# Substitutions in an antibody Fv against a Bacillales DUF3006 domain-containing protein

Target sequence: MRTMTKGQRYTLDRIDDGFYVFLYYENEQKELVIPVTELSAELTEGDVVELFIEDAHYKVRILQEETKDLQKKVENLLEKLKNKK

Starting Fv, numbered sequentially along each chain: VH: DVQLQESGPSLVKPSQTLSLTCSVTGDFDPLDIMSWIRKFPGNRLEYMGFVFISGYAIYNPSLKSRISITRDTSKNQYYLDLNSVTTEDTATYYCANRSDQYWGQGTLVTVSA VL: DIVLTQSPATLSVTPGNSVSLSCRASQSVSKSLHWYQQKSHESPRLLIKYASTLLSGIPSRFSGSGSGTDFTLSINSVETEDFGMYFCQQGKSSLHTFGGGTKLEIK

Computed backbone of the complex, before any changes:
Amino acid sequence: MRTMTKGQRYTLDRIDDGFYVFLYYENEQKELVIPVTELSAELTEGDVVELFIEDAHYKVRILQEETKDLQKKVENLLEKLKNKK
Amino acid sequence: DVQLQESGPSLVKPSQTLSLTCSVTGDFDPLDIMSWIRKFPGNRLEYMGFVFISGYAIYNPSLKSRISITRDTSKNQYYLDLNSVTTEDTATYYCANRSDQYWGQGTLVTVSA
Amino acid sequence: DIVLTQSPATLSVTPGNSVSLSCRASQSVSKSLHWYQQKSHESPRLLIKYASTLLSGIPSRFSGSGSGTDFTLSINSVETEDFGMYFCQQGKSSLHTFGGGTKLEIK
């Protein structure tokens, strides 16, 4: 069993022409591009993930709590905008 | 810091294969991509292609029949092979990673009989 | 391929004056347009990322603007160390491309 490299956190910003485009969680001005065919997991825009390398392969773990927190923030903002009238 | 260093022959004969190595030291992000870029006489820059750590590579269509970009993860090395060179392939060749903006020093390769 | 056209090809300026360099893309690159400086015998150096974001350590006299197809690099009060080549580069498509460059030279 190999020791997994500690991953960094990213948000999936978009899927563009067969590539996942991630933003670094701590610096959203930096992009990371990975071919869709290089990840076994199916990801959805807005997912917060941890990415790492294992045996020269990309691995991904969806960070469920961080994803839920982001979704809740977006929902709260949309509700505020709807009630602004 | 990350350091990138290109190495290989400085002179190659026409019709032969140009082969270069990019050696990486320091805190390199393995999730980043490694690119090969060349600068022609007259200061034109051309992206040749790049490779992901998985070995998946994307090539400039103008070079696609002649180019191979590979890597050896155990050595932290990246390789460029350009087949069937002509004098028009004379250029300074760089490796560079994208997200941290590191470039090698560049190596001049002259294609001459 | 996305073609980047830089103008002018050569720009002569007296130190202390300000200049603007143009980069036009053949199709929209949104904000995925980056500016590099290359001095003689050096590797390219990234100055500005995503049209307008100045990298750490780059003098504040450099600035960038634009979106879509029309982009400008501005140098306020040019210094002698600023002479050299300037390239724009698009990162929108999977194959990155460079503009032809603008040579900034002393007048």
């Amino acid at each position: 069993m190999r020791t997994m490299t500690k991953g960094q956190r990213y948000t999936l910003d978009r899927i563009d022409d067969g590539f996942y485009v991630f933003l670094y969680y701590e610096n959203e001005q930096k992009e990371l591009v990975i071919p869709v065919t290089e990840l076994s997991a199916e990801l959805t825009e807005g997912d917060v993930v941890e990415l790492f390398i294992e045996d020269a392969h990309y691995k991904v773990r969806i960070l469920q709590e961080e994803t839920k927190d982001l979704q809740k923030k977006v929902e709260n903002l949309l509700e505020k905008l709807k009630n602004k009238k | 810091d990350v350091q990138l260093q290109e190495s290989g022959p400085s002179l190659v004969k026409p019709s032969q294969t140009l082969s270069l190595t990019c050696s990486v030291t320091g805190d390199f992000d393995p999730l980043d991509i490694m690119s090969w870029i060349r600068k022609f006489p007259g200061n034109r820059l051309e992206y040749m292609g790049f490779v992901f750590i998985s070995g998946y590579a994307i090539y400039n269509p103008s070079l696609k029949s002649r180019i191979s970009i590979t890597r050896d993860t155990s050595k932290n090395q990246y390789y460029l092979d350009l087949n069937s060179v002509t004098t028009e392939d004379t250029a300074t060749y760089y490796c560079a990673n994208r997200s941290d903006q590191y470039w090698g020093q560049g190596t001049l390769v002259t294609v001459s009989a | 391929d996305i073609v980047l056209t830089q103008s002018p090809a050569t720009l002569s300026v007296t130190p202390g004056n300000s200049v603007s360099l143009s980069c036009r893309a053949s199709q929209s690159v949104s904000k995925s347009l980056h500016w590099y400086q290359q001095k003689s015998h050096e590797s390219p150096r990234l100055l500005i990322k995503y049209a307008s974001t100045l990298l750490s350590g780059i003098p504040s006299r450099f600035s960038g603007s634009g979106s879509g197809t029309d982009f400008t690099l501005s140098i306020n009060s040019v210094e002698t160390e600023d002479f050299g080549m300037y390239f724009c580069q698009q990162g929108k498509s999977s194959l990155h491309t460079f503009g032809g460059g603008t040579k900034l030279e002393i007048k």

All structures and effects described here were computed, not measured by experiment.

## Heavy-chain Asp32 to Glu and Phe52 to Gly, light-chain Tyr50 to Lys

With these three substitutions, the Fv was predicted to bind about as before. Glu32 in CDR-H1 gained a hydrogen bond to target Tyr24, while Lys50 in CDR-L2 formed salt bridges with target Asp13 and Glu31 but approached the like-charged Arg14. Glycine in CDR-H2 gave up the phenylalanine's packing against target Phe19, Pro35 and Tyr58, and the pose shifted. Gains and losses may have cancelled, and the starting design remained the current lead.

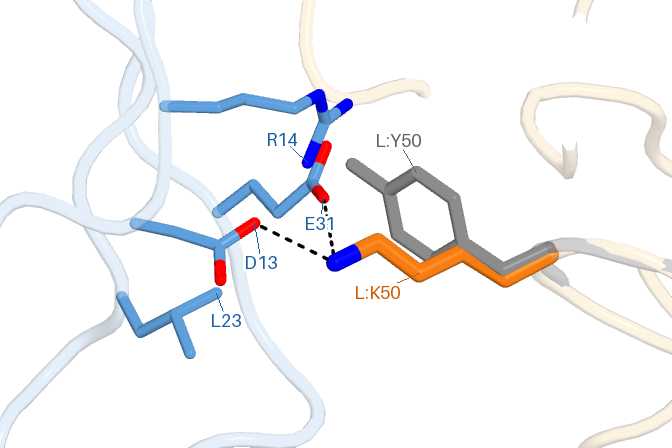
Light-chain Tyr50 to Lys, with the old side chain gray, the new one orange, and target Asp13, Arg14, Leu23 and Glu31 blue. In every panel, a dashed line is a polar contact in that particular model; the description keeps to bonds found in a majority of the models.

## Heavy-chain Ile53 to Asn, light-chain Ser94 to Ile

Introducing this pair gave tighter predicted binding. Asn53 in CDR-H2 lost the isoleucine's packing on target Tyr58 but kept the backbone hydrogen bond to it and the contact with target Ile53. In CDR-L3, Ile94 reached target Val33 as well as Phe19, plausibly covering that nonpolar surface better than serine had. Neither substitution could be credited alone, and both entered the current lead.

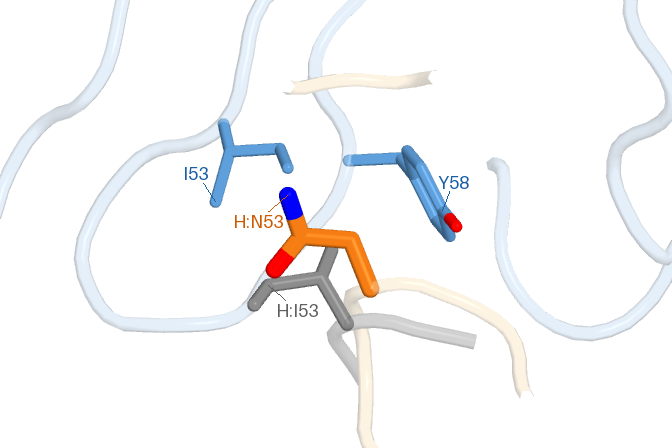
Heavy-chain Ile53 to Asn, with target Ile53 and Tyr58.

## Heavy-chain Phe52 to Val

The computed verdict on this substitution was a loss. Phenylalanine had spanned target Phe19, Val33 and Pro35, whereas valine touched only Tyr58. Heavy-chain Phe50 and Arg98 picked up the target Phe19 and Val33 contacts, but apparently did not compensate in this setting. The current lead was retained.

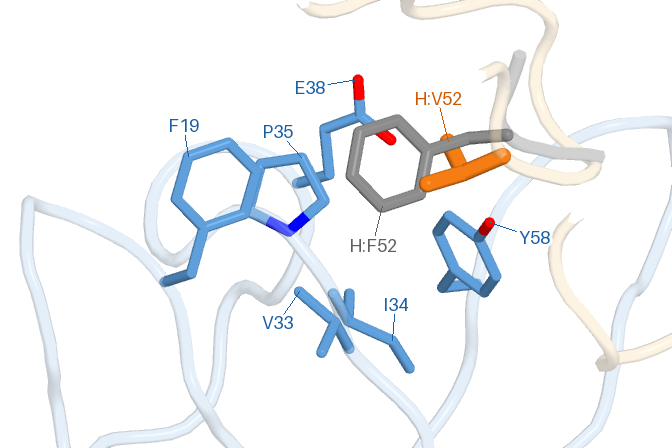
Heavy-chain Phe52 to Val, with target Phe19, Val33, Pro35 and Tyr58.

## Heavy-chain Tyr56 to Thr

Threonine at this CDR-H2 position was flagged as a predicted gain in affinity. Tyrosine had rested against target Phe19 and Pro35, while threonine instead formed a hydrogen bond to Glu38 on a target helix. A short hydroxyl side chain seemed better suited to this acidic neighbor than a large ring. The variant became the current lead.

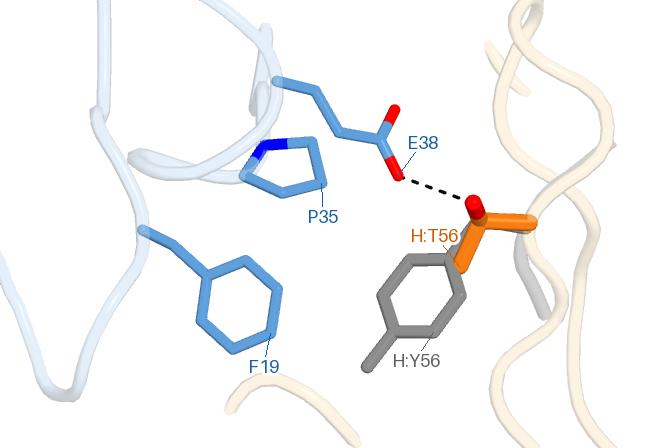
Heavy-chain Tyr56 to Thr, with target Phe19, Pro35 and Glu38.

## Heavy-chain Leu31 to Ser, Ser99 to Pro and Asp100 to Gly

When the Fv carried these substitutions, its predicted affinity fell sharply. Leu31 in CDR-H1 had nestled among target Leu32, Leu51, Ile53 and Tyr58. In CDR-H3, Ser99 had contacted target Tyr24, and Asp100 had paired with target Lys30. The variant could not be placed reliably on the target and was discarded. Lost hydrophobic packing, lost charge and an altered loop backbone were all possible causes.

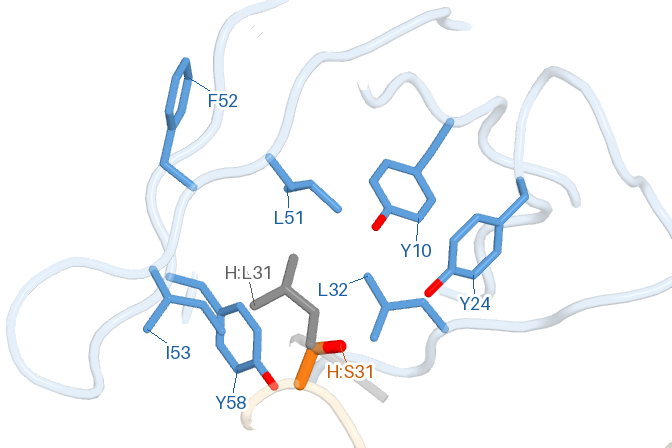
Heavy-chain Leu31 to Ser, with target Leu32, Leu51, Ile53 and Tyr58.

## Heavy-chain Asp29 to Asn and Ser54 to Met, light-chain Tyr50 to Arg

This variant was predicted to bind less readily than the current lead. Asn29 in CDR-H1 preserved hydrogen bonds to target Tyr10 and Tyr24. Met54 in CDR-H2 lay against target Ala56 and Tyr58, but both heavy-chain Ser54's and Thr56's hydrogen bonds to target Glu38 disappeared. Arg50 lost the tyrosine's contacts with target Gln29 and Glu31 and placed a positive charge near Arg14. Lost polar contacts and repulsion may both have contributed, and nothing was kept.

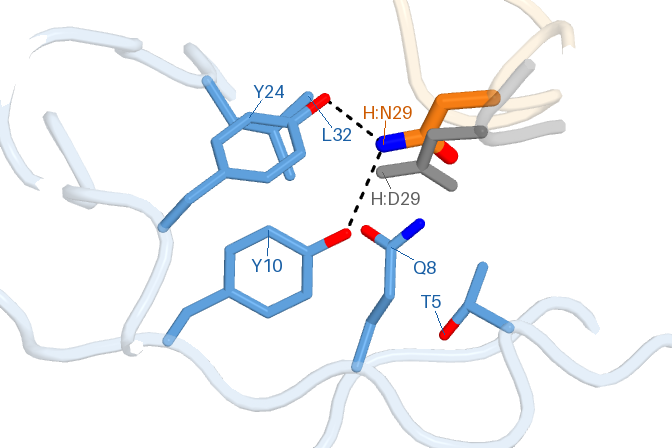
Heavy-chain Asp29 to Asn, with target Tyr10 and Tyr24.

## Heavy-chain Asp29 to Met and Ser54 to Phe, light-chain Lys49 to Ser

Introducing these three gave much looser predicted binding. Met29 only grazed the target, forfeiting both hydrogen bonds to its tyrosines. Phe54 packed against target Pro35, Glu38 and Tyr58, but both hydrogen bonds to Glu38 were again lost. Framework Ser49 still bonded to target Gln29, without the lysine's packing. Nonpolar bulk appeared a poor exchange for polar partners, and the current lead stood.

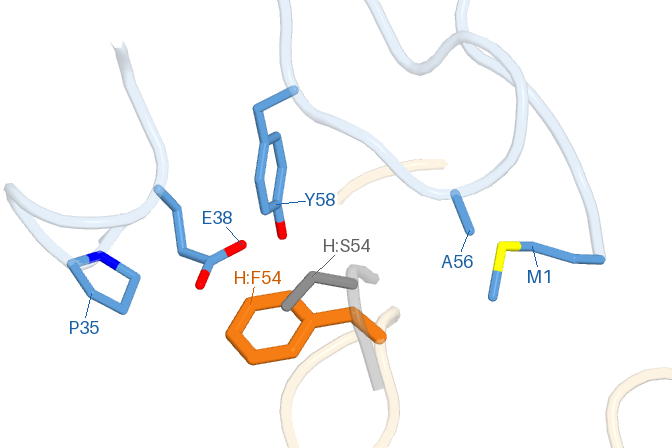
Heavy-chain Ser54 to Phe, with target Pro35, Glu38 and Tyr58.

## Heavy-chain Leu31 to Ser and Ser99 to Trp

The computed verdict on this pair was a large loss. No dependable pose emerged, although heavy-chain Asp100 was left intact. The shared removal of Leu31 suggested that serine was too small and polar for the target's hydrophobic patch. However, both variants also changed Ser99, so the cause was not isolated. The pair was dropped.

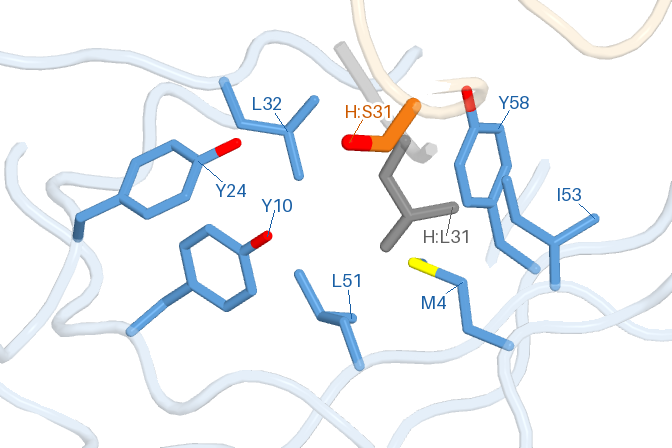
Heavy-chain Leu31 to Ser, with target Tyr10, Leu32, Leu51, Ile53 and Tyr58.

## Heavy-chain Phe52 to Met and Ser99 to Asn, light-chain Ile94 to Val

This combination was flagged as a predicted loss of affinity. Met52 retained only target Pro35 of the ring's three partners. Asn99 moved from target Tyr24 to Lys30 and Glu31, bonding to the latter's backbone, while Val94 kept its packing and added a backbone hydrogen bond to target Asp16. The new bonds may not have offset the reduced packing and heavy-chain Asp29's lost contacts. The current lead was unchanged.

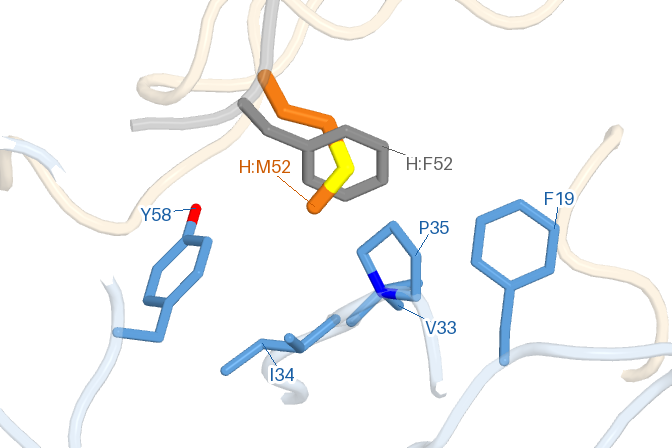
Heavy-chain Phe52 to Met, with target Phe19, Val33 and Pro35.

## Heavy-chain Phe52 to Val, light-chain Ser93 to Arg

When the Fv carried both substitutions, its predicted affinity held about steady. Val52 touched target Pro35, and heavy-chain Phe50 again took over target Phe19. In CDR-L3, where serine had made no lasting contact, Arg93 formed a salt bridge with target Asp16. Since valine alone had fared worse, arginine probably compensated, but the variant did not displace the current lead.

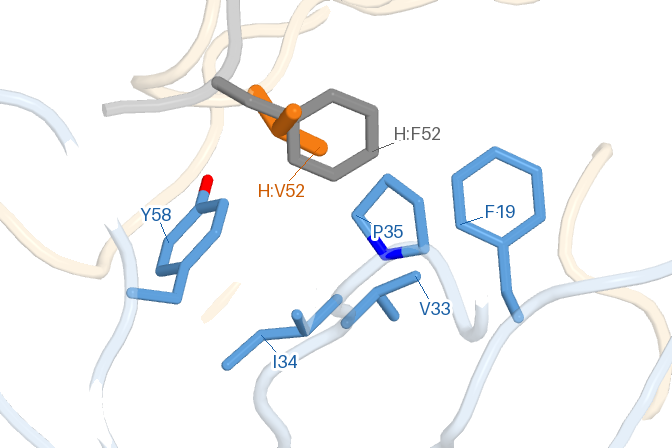
Heavy-chain Phe52 to Val, with target Phe19, Val33 and Pro35.

## Heavy-chain Leu31 to Phe

With phenylalanine here, the Fv was predicted to bind less readily. The ring kept all the leucine's partners and added target Thr5 and Phe52. Nearby, however, heavy-chain Asp29 lost its hydrogen bond to target Tyr10 and its packing on Tyr24. The extra bulk may have disturbed the surrounding loop, and leucine was retained.

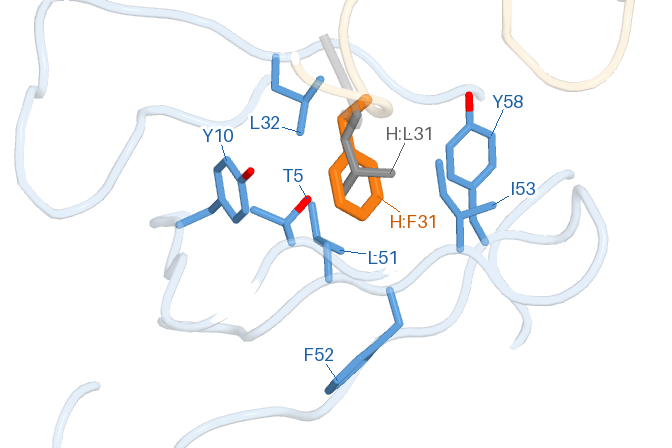
Heavy-chain Leu31 to Phe, with target Thr5, Tyr10, Leu32, Leu51 and Phe52.

## Heavy-chain Leu31 to Phe, light-chain Ser93 to Arg

Introducing the two together gave looser predicted binding. Arg93 formed salt bridges with target Asp16 and Asp17, and Phe31 reached target Phe52. Heavy-chain Asp29 lost the same contacts as before, and heavy-chain Ser99 left target Tyr24. The added charge pairs seemed insufficient to offset these losses, so neither substitution was kept.

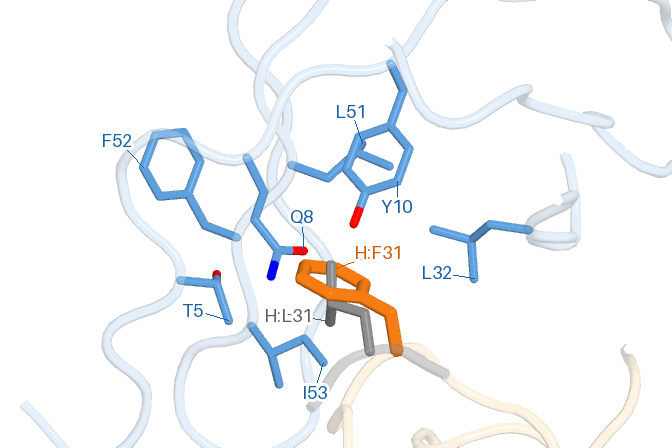
Heavy-chain Leu31 to Phe, with target Tyr10, Leu32, Leu51, Phe52 and Ile53.

## Heavy-chain Ile33 to Ala and Phe52 to Val, light-chain Leu55 to Met

The computed verdict on this set was a gain. Ala33 in CDR-H1 gave up contact with target Val33, Val52 touched only Pro35, and position 55 in CDR-L2 made no steady contact before or after. Elsewhere in the heavy chain, Phe50 packed on target Phe19, Pro30 met target Ile53, and Asp29 exchanged its tyrosine contacts for a salt bridge with target Lys30. Two smaller side chains may have let the loops settle differently, although the contacts did not fully explain the result. All three entered the current lead.

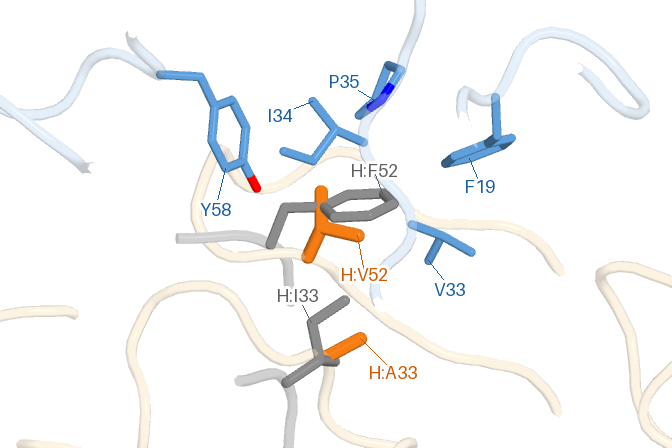
Heavy-chain Phe52 to Val and Ile33 to Ala, with target Phe19, Val33 and Pro35.

## Heavy-chain Ser54 to Thr, light-chain Ser32 to Tyr

This pair was flagged as making little predicted difference to affinity. Thr54 preserved the hydrogen bond to target Glu38 and added packing on Tyr58. Tyr32 in CDR-L1 made new contacts, bonding to target Asp13 and lying against Arg14. These gains may have been balanced by heavy-chain Pro30 leaving target Ile53 and heavy-chain Asn53 losing its backbone bond to target Tyr58. The current lead stayed.

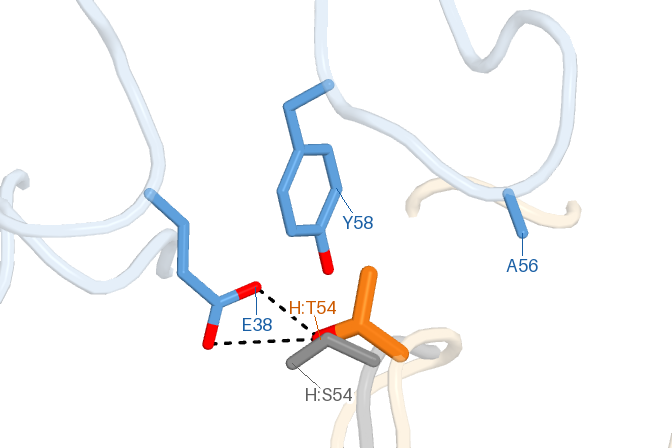
Heavy-chain Ser54 to Thr, with target Glu38, Ala56 and Tyr58.

## Heavy-chain Leu31 to Phe and Asn53 to Ile, light-chain Leu95 to Ile

When the Fv carried these substitutions, its predicted affinity was essentially unchanged. Phe31 added target Thr5 to its partners, the restored isoleucine traded the backbone bond to target Tyr58 for packing, and position 95 in CDR-L3 still made no steady contact. Heavy-chain Asp29 swapped its salt bridge for a hydrogen bond to target Tyr24. Phenylalanine thus appeared tolerable in this setting, but the variant was not adopted.

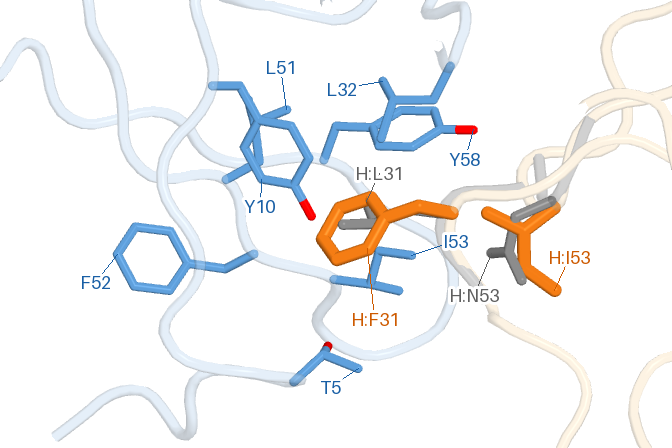
Heavy-chain Leu31 to Phe and Asn53 to Ile, with target Thr5, Leu32, Ile53 and Tyr58.

## The final design and the target's preferences

The best design carried heavy-chain Ile33 to Ala, Phe52 to Val, Ile53 to Asn and Tyr56 to Thr, with light-chain Leu55 to Met and Ser94 to Ile. It was predicted to bind far better than the start, with moderate confidence in the modelled interface.

Final sequence: VH: DVQLQESGPSLVKPSQTLSLTCSVTGDFDPLDAMSWIRKFPGNRLEYMGFVVNSGTAIYNPSLKSRISITRDTSKNQYYLDLNSVTTEDTATYYCANRSDQYWGQGTLVTVSA VL: DIVLTQSPATLSVTPGNSVSLSCRASQSVSKSLHWYQQKSHESPRLLIKYASTLMSGIPSRFSGSGSGTDFTLSINSVETEDFGMYFCQQGKSILHTFGGGTKLEIK

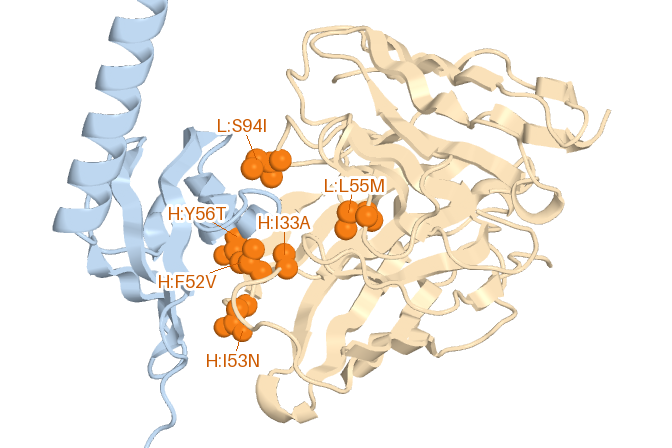
The final complex, with the target pale blue, the Fv pale orange and the substituted side chains as orange spheres.

The predictions favored nonpolar side chains on two target surfaces. Heavy-chain Leu31 filled the patch formed by target Leu32, Leu51, Phe52, Ile53 and Tyr58. Heavy-chain Phe50 and Val52, with light-chain Ile94, covered target Phe19, Val33 and Pro35, although valine appeared in an improved variant only alongside Ala33 and Met55.

Around these surfaces, the models favored small hydroxyl side chains at heavy-chain 54 and 56 for target Glu38, an acid at heavy-chain 29 for target Lys30, and heavy-chain Arg98 opposite target Glu31. Backbone hydrogen bonds from light-chain Gly91 and Lys92 engaged target Arg14.

The predictions argued against serine at heavy-chain 31 combined with changes at 99, and against large nonpolar residues at heavy-chain 54, though neither effect was isolated. Phenylalanine at heavy-chain 31 and positive charge at light-chain 50, near target Arg14, never featured in an improved variant. Added contacts offered little predicted benefit when existing ones were lost alongside them.